Interviewer: The target is a muconolactone isomerase domain-containing protein from Hyphomicrobiales.
Target sequence: MKFLAIAKLQAPREQLAQYMPKEPAATLKLYVDGILEQFWFAENVGPVFLLSVESAEAARVALATLPLTAANLVVYDLLPLGPLVPLGKLIPAA
Starting binder design: SREAAIQRLLAKLRPALREQERALARLEKKMAELGDTSGVNMFTRDKTAGMVQALRAKIGELQ

Folding the sequences together gives this model.
Amino acid sequence: MKFLAIAKLQAPREQLAQYMPKEPAATLKLYVDGILEQFWFAENVGPVFLLSVESAEAARVALATLPLTAANLVVYDLLPLGPLVPLGKLIPAA
Amino acid sequence: SREAAIQRLLAKLRPALREQERALARLEKKMAELGDTSGVNMFTRDKTAGMVQALRAKIGELQ
Repeated sequence: MKFLAIAKLQAPREQLAQYMPKEPAATLKLYVDGILEQFWFAENVGPVFLLSVESAEAARVALATLPLTAANLVVYDLLPLGPLVPLGKLIPAA
Repeated sequence: SREAAIQRLLAKLRPALREQERALARLEKKMAELGDTSGVNMFTRDKTAGMVQALRAKIGELQ
């Protein structure tokens, strides 16, 4: 499954500073491992991630490995992504 | 093989680095033009710059 994860900053920048040295390496690990498929930064919003995982719970577990998220300084809103239903017509019930 | 896996990883990391370098340049230019020191945009710049450095370091290790 694919999830779009949109970062929501929860604290002033100075509270994040102690975690910033480790945040990029943790993010890169998710990318190397294939969990983080694509990453962007949206102006006035912050990080936006495309996650390739089995479930919303797996997405939250993966994001919790990021130092800022583990410290509750950033929260990610998850948007599950799927095919555009009208173009895919009918998808059989699971 | 280990060598094939390294080359696949480099093929993934190099485009990601170029994209983050472009994104960082655009963000820094826009913040400078607008005089923007908002906490969200400063956080975004710091994280983007950190990703650029992490990608460069990882690519250097693998080459």
Every structure and every binding outcome discussed here is computed, and none of it is an experimental result. The first trial puts I in place of T at position 48 of the binder. What does T48 do beforehand?

Designer: Very little. T48 sits on the binder's second helix and only grazes the target's F41. With T to I at position 48, the design is predicted to bind far better, and it becomes the new template. I48 now rests firmly against F41, and the binder's M51 reaches F41 too. The likely reason is that a larger, greasier side chain suits an aromatic neighbor better than a small polar one.

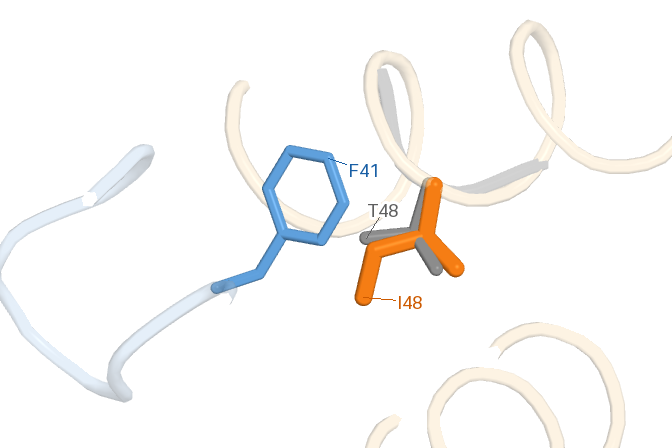
T to I at position 48 of the binder, old side chain in gray and new in orange, with the target's F41 in blue. Throughout, dashed lines are the polar contacts of just the one model drawn; a bond that most other predictions lack is treated as absent in the text.

Interviewer: The next trial pairs K to W at position 12 with M to V at position 51. What is at stake?

Designer: K12, on the first helix, lies against the target's Y31, and its side chain hydrogen-bonds to that residue's backbone. M51, on the second helix, covers the target's P24, T27, L28, F39 and F41. The pair ranks far worse, so the template stays. The model finds no dependable placement for the altered binder, which leaves no new contacts to read. V is shorter than M and may fill that greasy patch less well, but the trial cannot separate the two mutations.

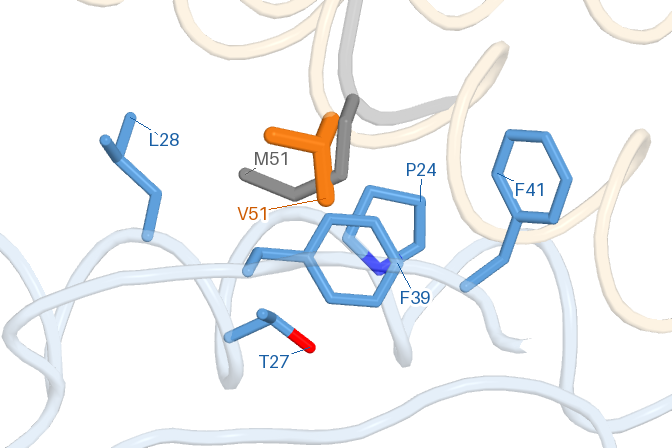
M to V at position 51 of the binder, with the target's P24, T27, L28, F39 and F41.

Interviewer: Then a single mutation, M to Q at position 42. What does M42 touch?

Designer: It leans on the target's R13 from the second helix. The swap makes almost no difference to the predicted ranking, and the template is unchanged. Q42 still lies against R13. The two side chains are similar in length, which probably explains why one can stand in for the other.

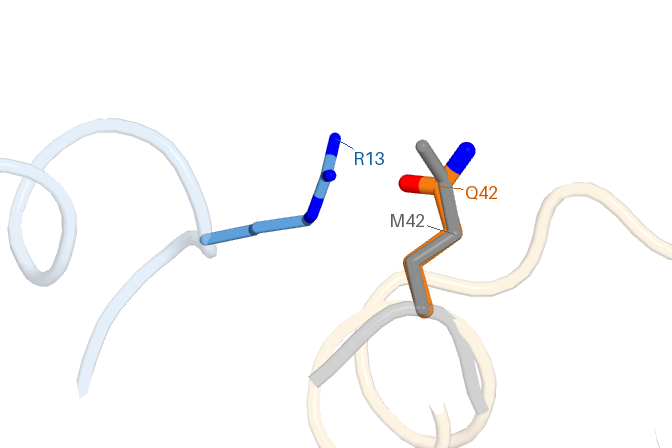
M to Q at position 42 of the binder, beside the target's R13.

Interviewer: Position 42 comes up again, this time as M to G, together with E to V at position 19. What does E19 contribute?

Designer: Only faint contact with the target's Q38 and W40, from the first helix; M42 has the firmer hold, on R13. The double mutant is predicted to bind worse and is set aside. V19 makes no steady contact, and G42 merely brushes R13. The binder's R45 also moves away from R13, ending a closeness between like charges, yet that brings no visible benefit. G has no side chain to cover R13, a plausible part of the loss, though E19 changes as well.

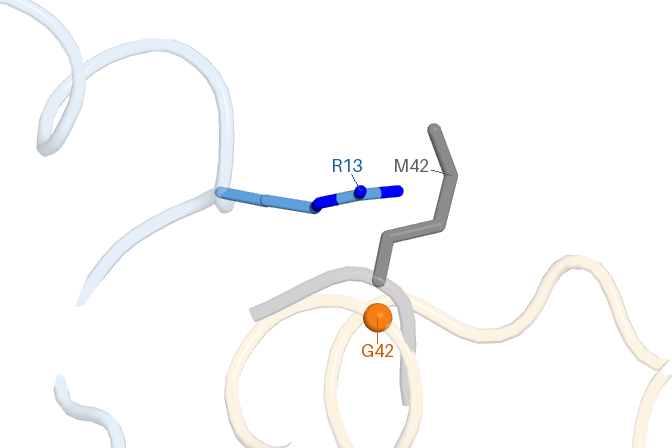
M to G at position 42 of the binder, beside the target's R13.

Interviewer: Next, Q to V at position 20 comes with M to V at position 51. Where does Q20 sit?

Designer: On the first helix, against the target's F39 and F41. M51 spans P24, T27, L28, F39 and F41, so both mutations face the same aromatic pair. The design falls far behind in the prediction, and the template holds. Again there is no reliable placement to inspect. Both replacements are shorter than the originals and may cover the two rings less fully, but their effects stay tangled.

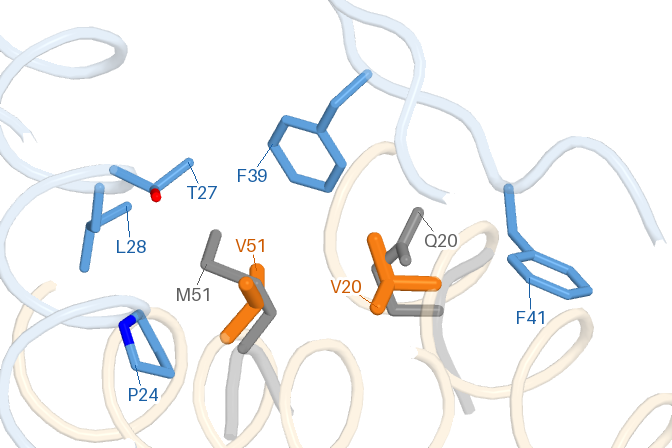
Q to V at position 20 and M to V at position 51 of the binder, with the target's P24, T27, L28, F39 and F41.

Interviewer: Now M to Q at position 42 returns, joined by K to Y at position 47. What is K47 doing?

Designer: Quite a lot. From the second helix it forms a salt bridge with the target's E23, hydrogen-bonds to T27, and lies against E23, F41 and P47. The double mutant comes out ahead in the prediction and becomes the template. Y47 gives up the salt bridge but hydrogen-bonds to both E23 and T27, and it also covers M20 and P24. Some contacts elsewhere are lost, including Q20 with F41. Since M to Q alone changes almost nothing, Y47 probably brings most of the gain, as its ring can pack while its hydroxyl hydrogen-bonds.

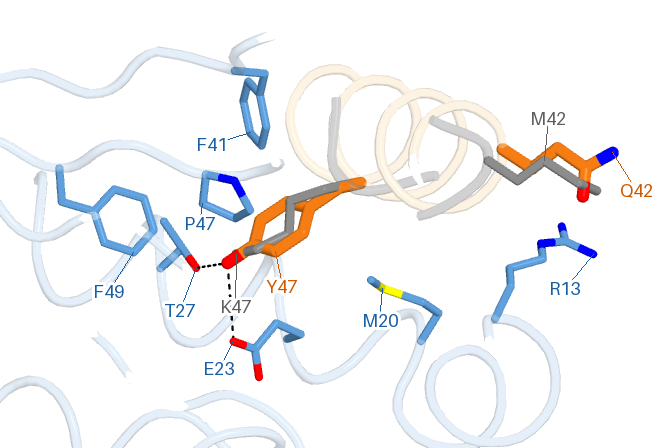
M to Q at position 42 and K to Y at position 47 of the binder, with the target's R13, M20, E23, T27, F41, P47 and F49.

Interviewer: Would an even larger aromatic do? This trial has Y to W at position 47, plus V to A at position 40.

Designer: V40, on the second helix, lies against the target's L9, N44 and V45, and Y47 has the contacts just described. The new design is predicted to bind more weakly, so the template remains. W47 still packs on M20, E23, F41 and P47 and adds L68, but it loses P24, T27 and both hydrogen bonds. A40 lets go of V40's three partners and touches R13 instead. Losing the hydroxyl may matter, as may the smaller A; the trial does not say which weighs more.

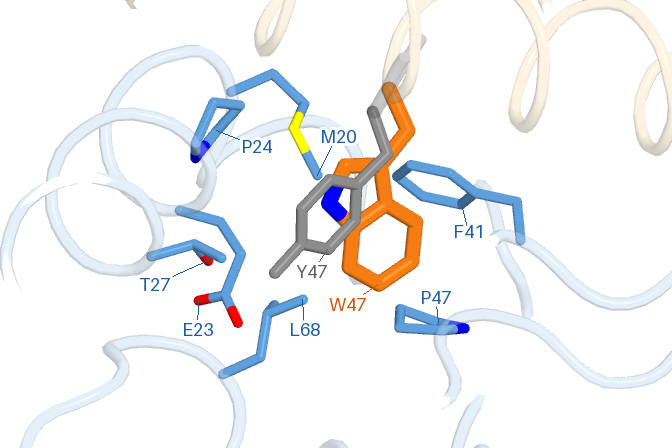
Y to W at position 47 of the binder, with the target's M20, E23, P24, T27, F41, P47 and L68.

Interviewer: The next mutation stands alone: L to A at position 55. What does L55 hold?

Designer: One residue, the target's L28, from farther along the second helix. This single change ranks far worse, and the template stays put. The model no longer settles on a binding arrangement. A is much smaller than L, so the likely cause is lost greasy contact with L28.

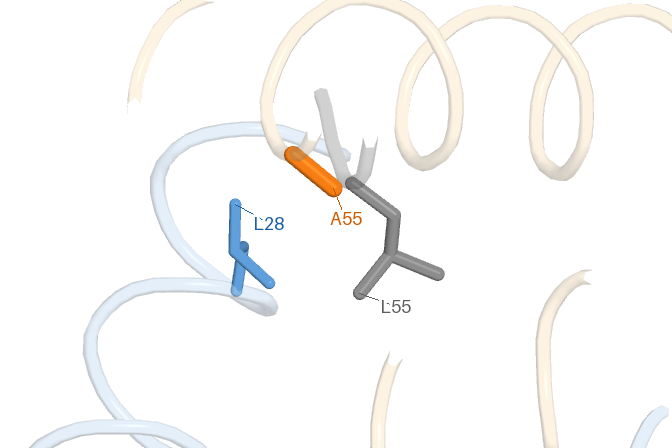
L to A at position 55 of the binder, beside the target's L28.

Interviewer: And K to R at position 58, also alone?

Designer: K58 is near the end of the second helix and only skims the target's L28. The prediction is essentially level with the template, which is kept. R58 touches L28 and V32, both lightly. One long, positively charged side chain replaces another at the margin of the contact, so a small effect is unsurprising.

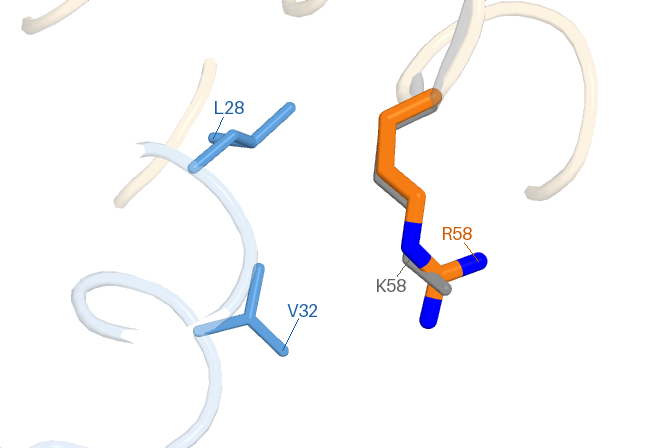
K to R at position 58 of the binder, with the target's L28 and V32.

Interviewer: This trial combines L to S at position 13 with G to D at position 50. What do those residues do?

Designer: L13, on the first helix, packs against the target's Y31. G50, on the second, has slight contact with P24. Together the mutations are predicted to bind far worse, and the template is retained. S13 has no steady contact, while D50 does gain P21 and P24. Y47 loses its hydrogen bond to E23, and A54 leaves L28. Swapping a greasy side chain for a small polar one beside Y31 is a plausible cause, though D50 may share the blame.

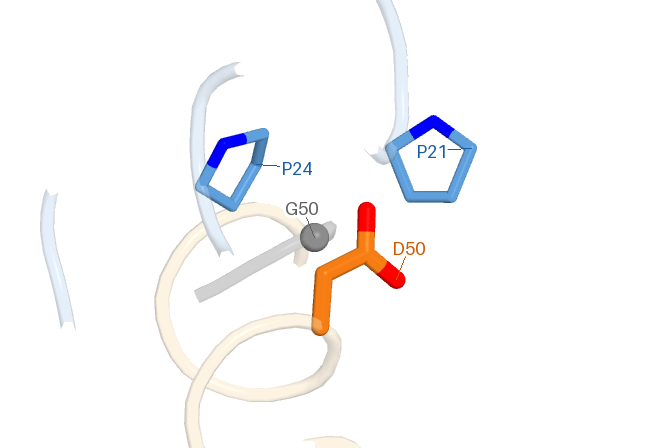
G to D at position 50 of the binder, with the target's P21 and P24.

Interviewer: Position 51 again, now M to T, alongside V to A at position 40. What is being given up?

Designer: M51's broad cover of the target's P24, T27, L28, F39 and F41, and V40's contacts with L9, N44 and V45. The pair ranks far worse, leaving the template in place. T51 keeps only F39, A40 touches nothing steadily, and Y47 loses its hydrogen bond to E23. Both new side chains are smaller, which fits the thinner contact, but neither mutation is tested by itself.

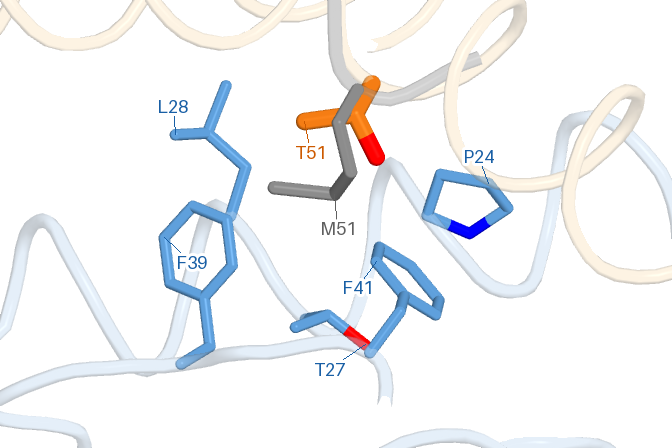
M to T at position 51 of the binder, with the target's P24, T27, L28, F39 and F41.

Interviewer: Three at once: N to D at position 41, F to N at position 43 and Y to F at position 47. What are the starting roles?

Designer: All three lie on the second helix. N41 hydrogen-bonds to the target's N44, including its backbone. F43 fills a greasy area formed by L9, L16, M20, P47 and L68. Y47 combines packing with hydrogen bonds to E23 and T27. The triple mutant falls far behind in the prediction and is not carried forward. The whole binder shifts. D41 loses steady contact, N43 only skims R13, L16 and M20, and F47 keeps much of its packing but neither hydrogen bond. A polar N among greasy residues is one likely problem, but three changes and a shift prevent a clean verdict.

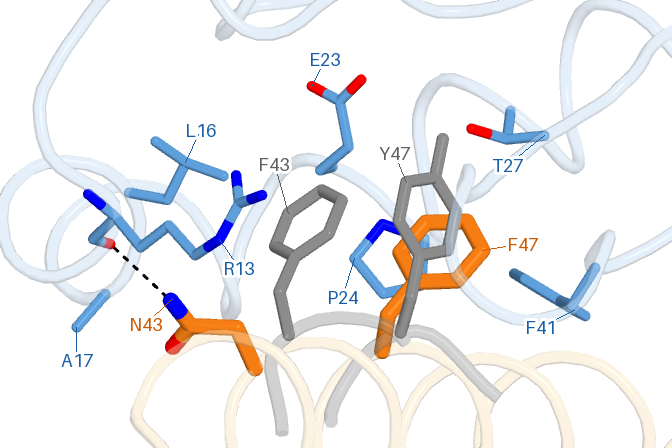
F to N at position 43 and Y to F at position 47 of the binder, with the target's R13, L16, A17, E23, P24, T27 and F41.

Interviewer: Another three: L to Q at position 13, F to M at position 43 and D to E at position 46. What does D46 add to the picture?

Designer: A salt bridge with the target's R13. L13 is against Y31, and F43 is among L9, L16, M20, P47 and L68. The combination is predicted to bind far more weakly, and the template stands. There is no trustworthy placement, so the contacts cannot explain the result. E keeps the negative charge and M stays greasy, which makes the polar Q13 a natural suspect, but no more than that.

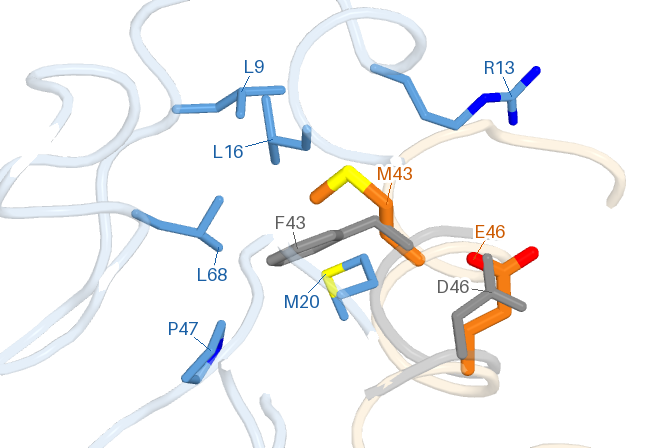
F to M at position 43 and D to E at position 46 of the binder, with the target's L9, R13, L16, M20, P47 and L68.

Interviewer: Now two large aromatics: Q to F at position 20 and T to W at position 44. What do the old residues touch?

Designer: In the template, Q20 packs on the target's F39, and T44, on the second helix, packs on F41. The double mutant ranks far worse and is dropped. Yet F20 keeps F39, W44 reaches L9, F41, G46 and P47, and K12's own backbone gains a hydrogen bond to Y31. Against that, V40 loses N44 and V45, and F43 loses P47. Perhaps the bulky W displaces its neighbors; the gained contacts alone would not suggest so large a drop.

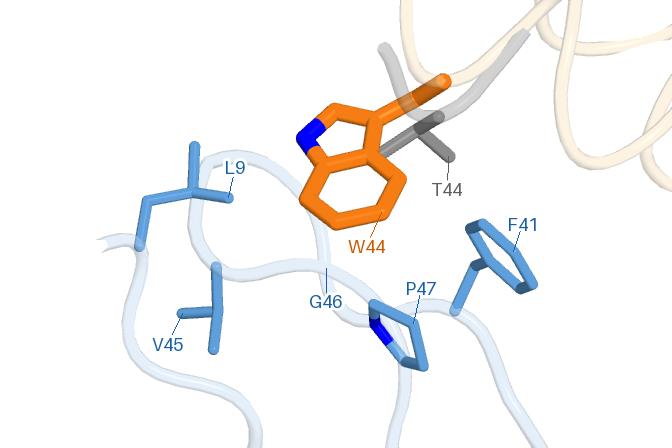
T to W at position 44 of the binder, with the target's L9, F41, V45, G46 and P47.

Interviewer: The next trial has F to V at position 43, Y to V at position 47 and G to L at position 50. What is the change in character?

Designer: Two aromatics become smaller and G gains a side chain. F43 and Y47 hold the broad contacts already described, while G50 only grazes P24. The design is predicted to bind far worse, so the template is unchanged. V43 touches L9, R13 and L16, V47 keeps only M20 and F41, and L50 packs on M20. V is smaller than F or Y and cannot replace Y's hydrogen bonds, a likely source of loss, with L50's share unknown.

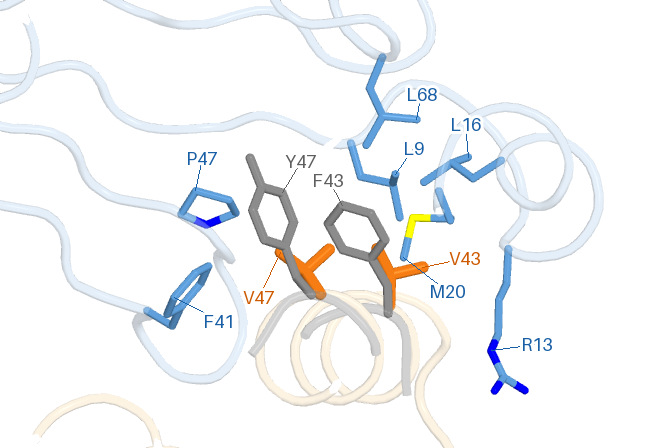
F to V at position 43 and Y to V at position 47 of the binder, with the target's L9, R13, L16, M20, F41, P47 and L68.

Interviewer: Then E to K at position 28, T to I at position 44 and L to I at position 55. Which of these face the target?

Designer: T44 packs on F41 and L55 on L28; E28, on the first helix, has no steady contact. The trio ranks better and becomes the template. I44 holds F41, E43 and G46, I55 keeps L28, and K28 still touches nothing steadily. Elsewhere, L27 reaches E43 and Q42 hydrogen-bonds to R13, while Y47 loses its hydrogen bond to E23. The greasier I44 beside F41 is a reasonable explanation, but the three mutations are never separated.

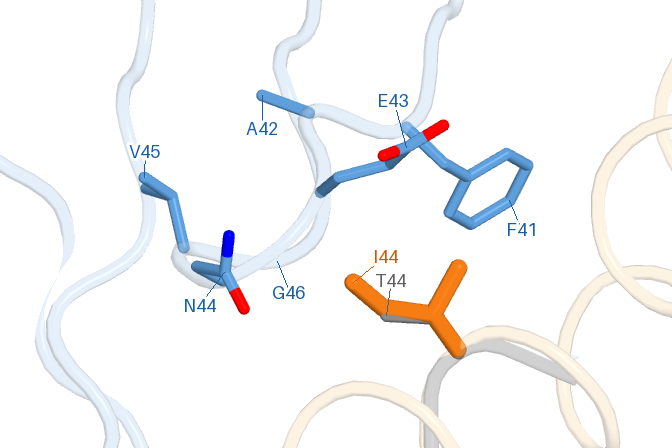
T to I at position 44 of the binder, with the target's F41, A42, E43, N44, V45 and G46.

Interviewer: And R to G at position 45, D to L at position 46 and Y to K at position 47?

Designer: R45 sits near the target's R13, like charge by like charge. D46 forms a salt bridge with R13, and Y47 packs on M20, E23, P24, F41 and P47 while hydrogen-bonding to T27. The triple mutant is predicted to bind far worse, and the template is kept. K47 forms a salt bridge with E23 but retains only E23 and F41 as packing partners. G45 has no steady contact, and L46 just skims M20. Losing D46's opposite charge beside R13 probably hurts, though the other changes may too.

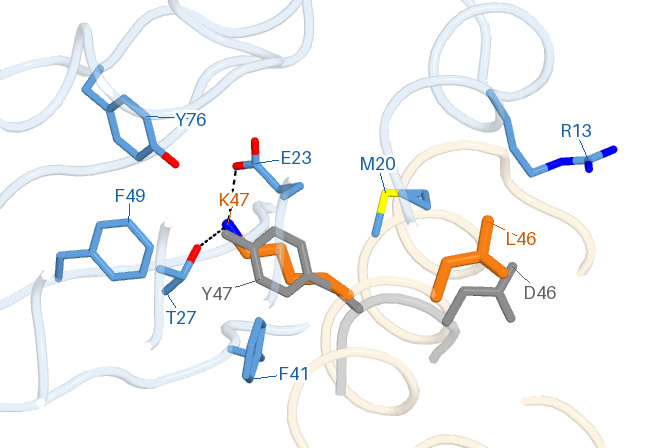
D to L at position 46 and Y to K at position 47 of the binder, with the target's R13, M20, E23, T27, F41, F49 and Y76.

Interviewer: Which design is the overall best, then?

Designer: The template set by the trio at positions 28, 44 and 55. It also carries I48, Q42 and Y47, and it is predicted to bind far better than the starting design.
Final binder design: SREAAIQRLLAKLRPALREQERALARLKKKMAELGDTSGVNQFIRDYIAGMVQAIRAKIGELQ

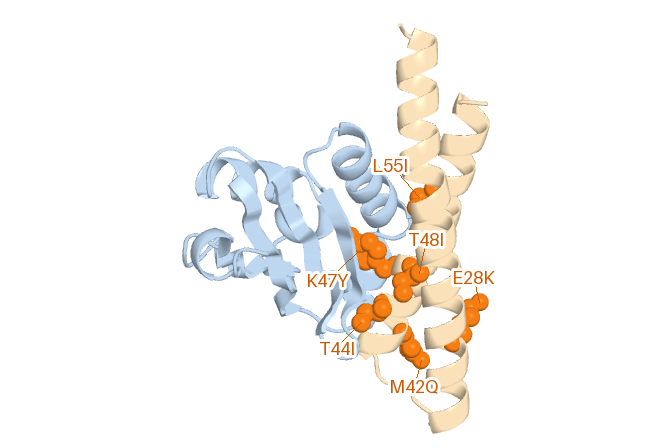
The whole final complex, target in pale blue and binder in pale orange, with side chains that differ from the start shown as orange spheres.

Interviewer: What does this target want from a binder?

Designer: The predictions favor a greasy second helix with a few well-placed polar groups. I48 against the target's F41 has the clearest support, since it is tested alone. Position 55 needs more than A to cover L28; L and I both serve. M51 and F43 span wide greasy patches, and every smaller or more polar replacement tried there falls far behind, though always in company. I44 looks useful and W44 doubtful, again without isolation.

At position 47, Y is favored for joining packing to hydrogen bonding; W, F, V and a return to K all appear in weaker combinations. Near R13, D46 offers an opposite charge, and position 42 accepts M or Q, while G looks poor. On the first helix, L13 suits Y31, and polar S or Q is best avoided. K12 and N41 supply hydrogen bonds worth keeping, and K30 pairs its charge with E43, though K30 is never varied. The edge at position 58 is forgiving.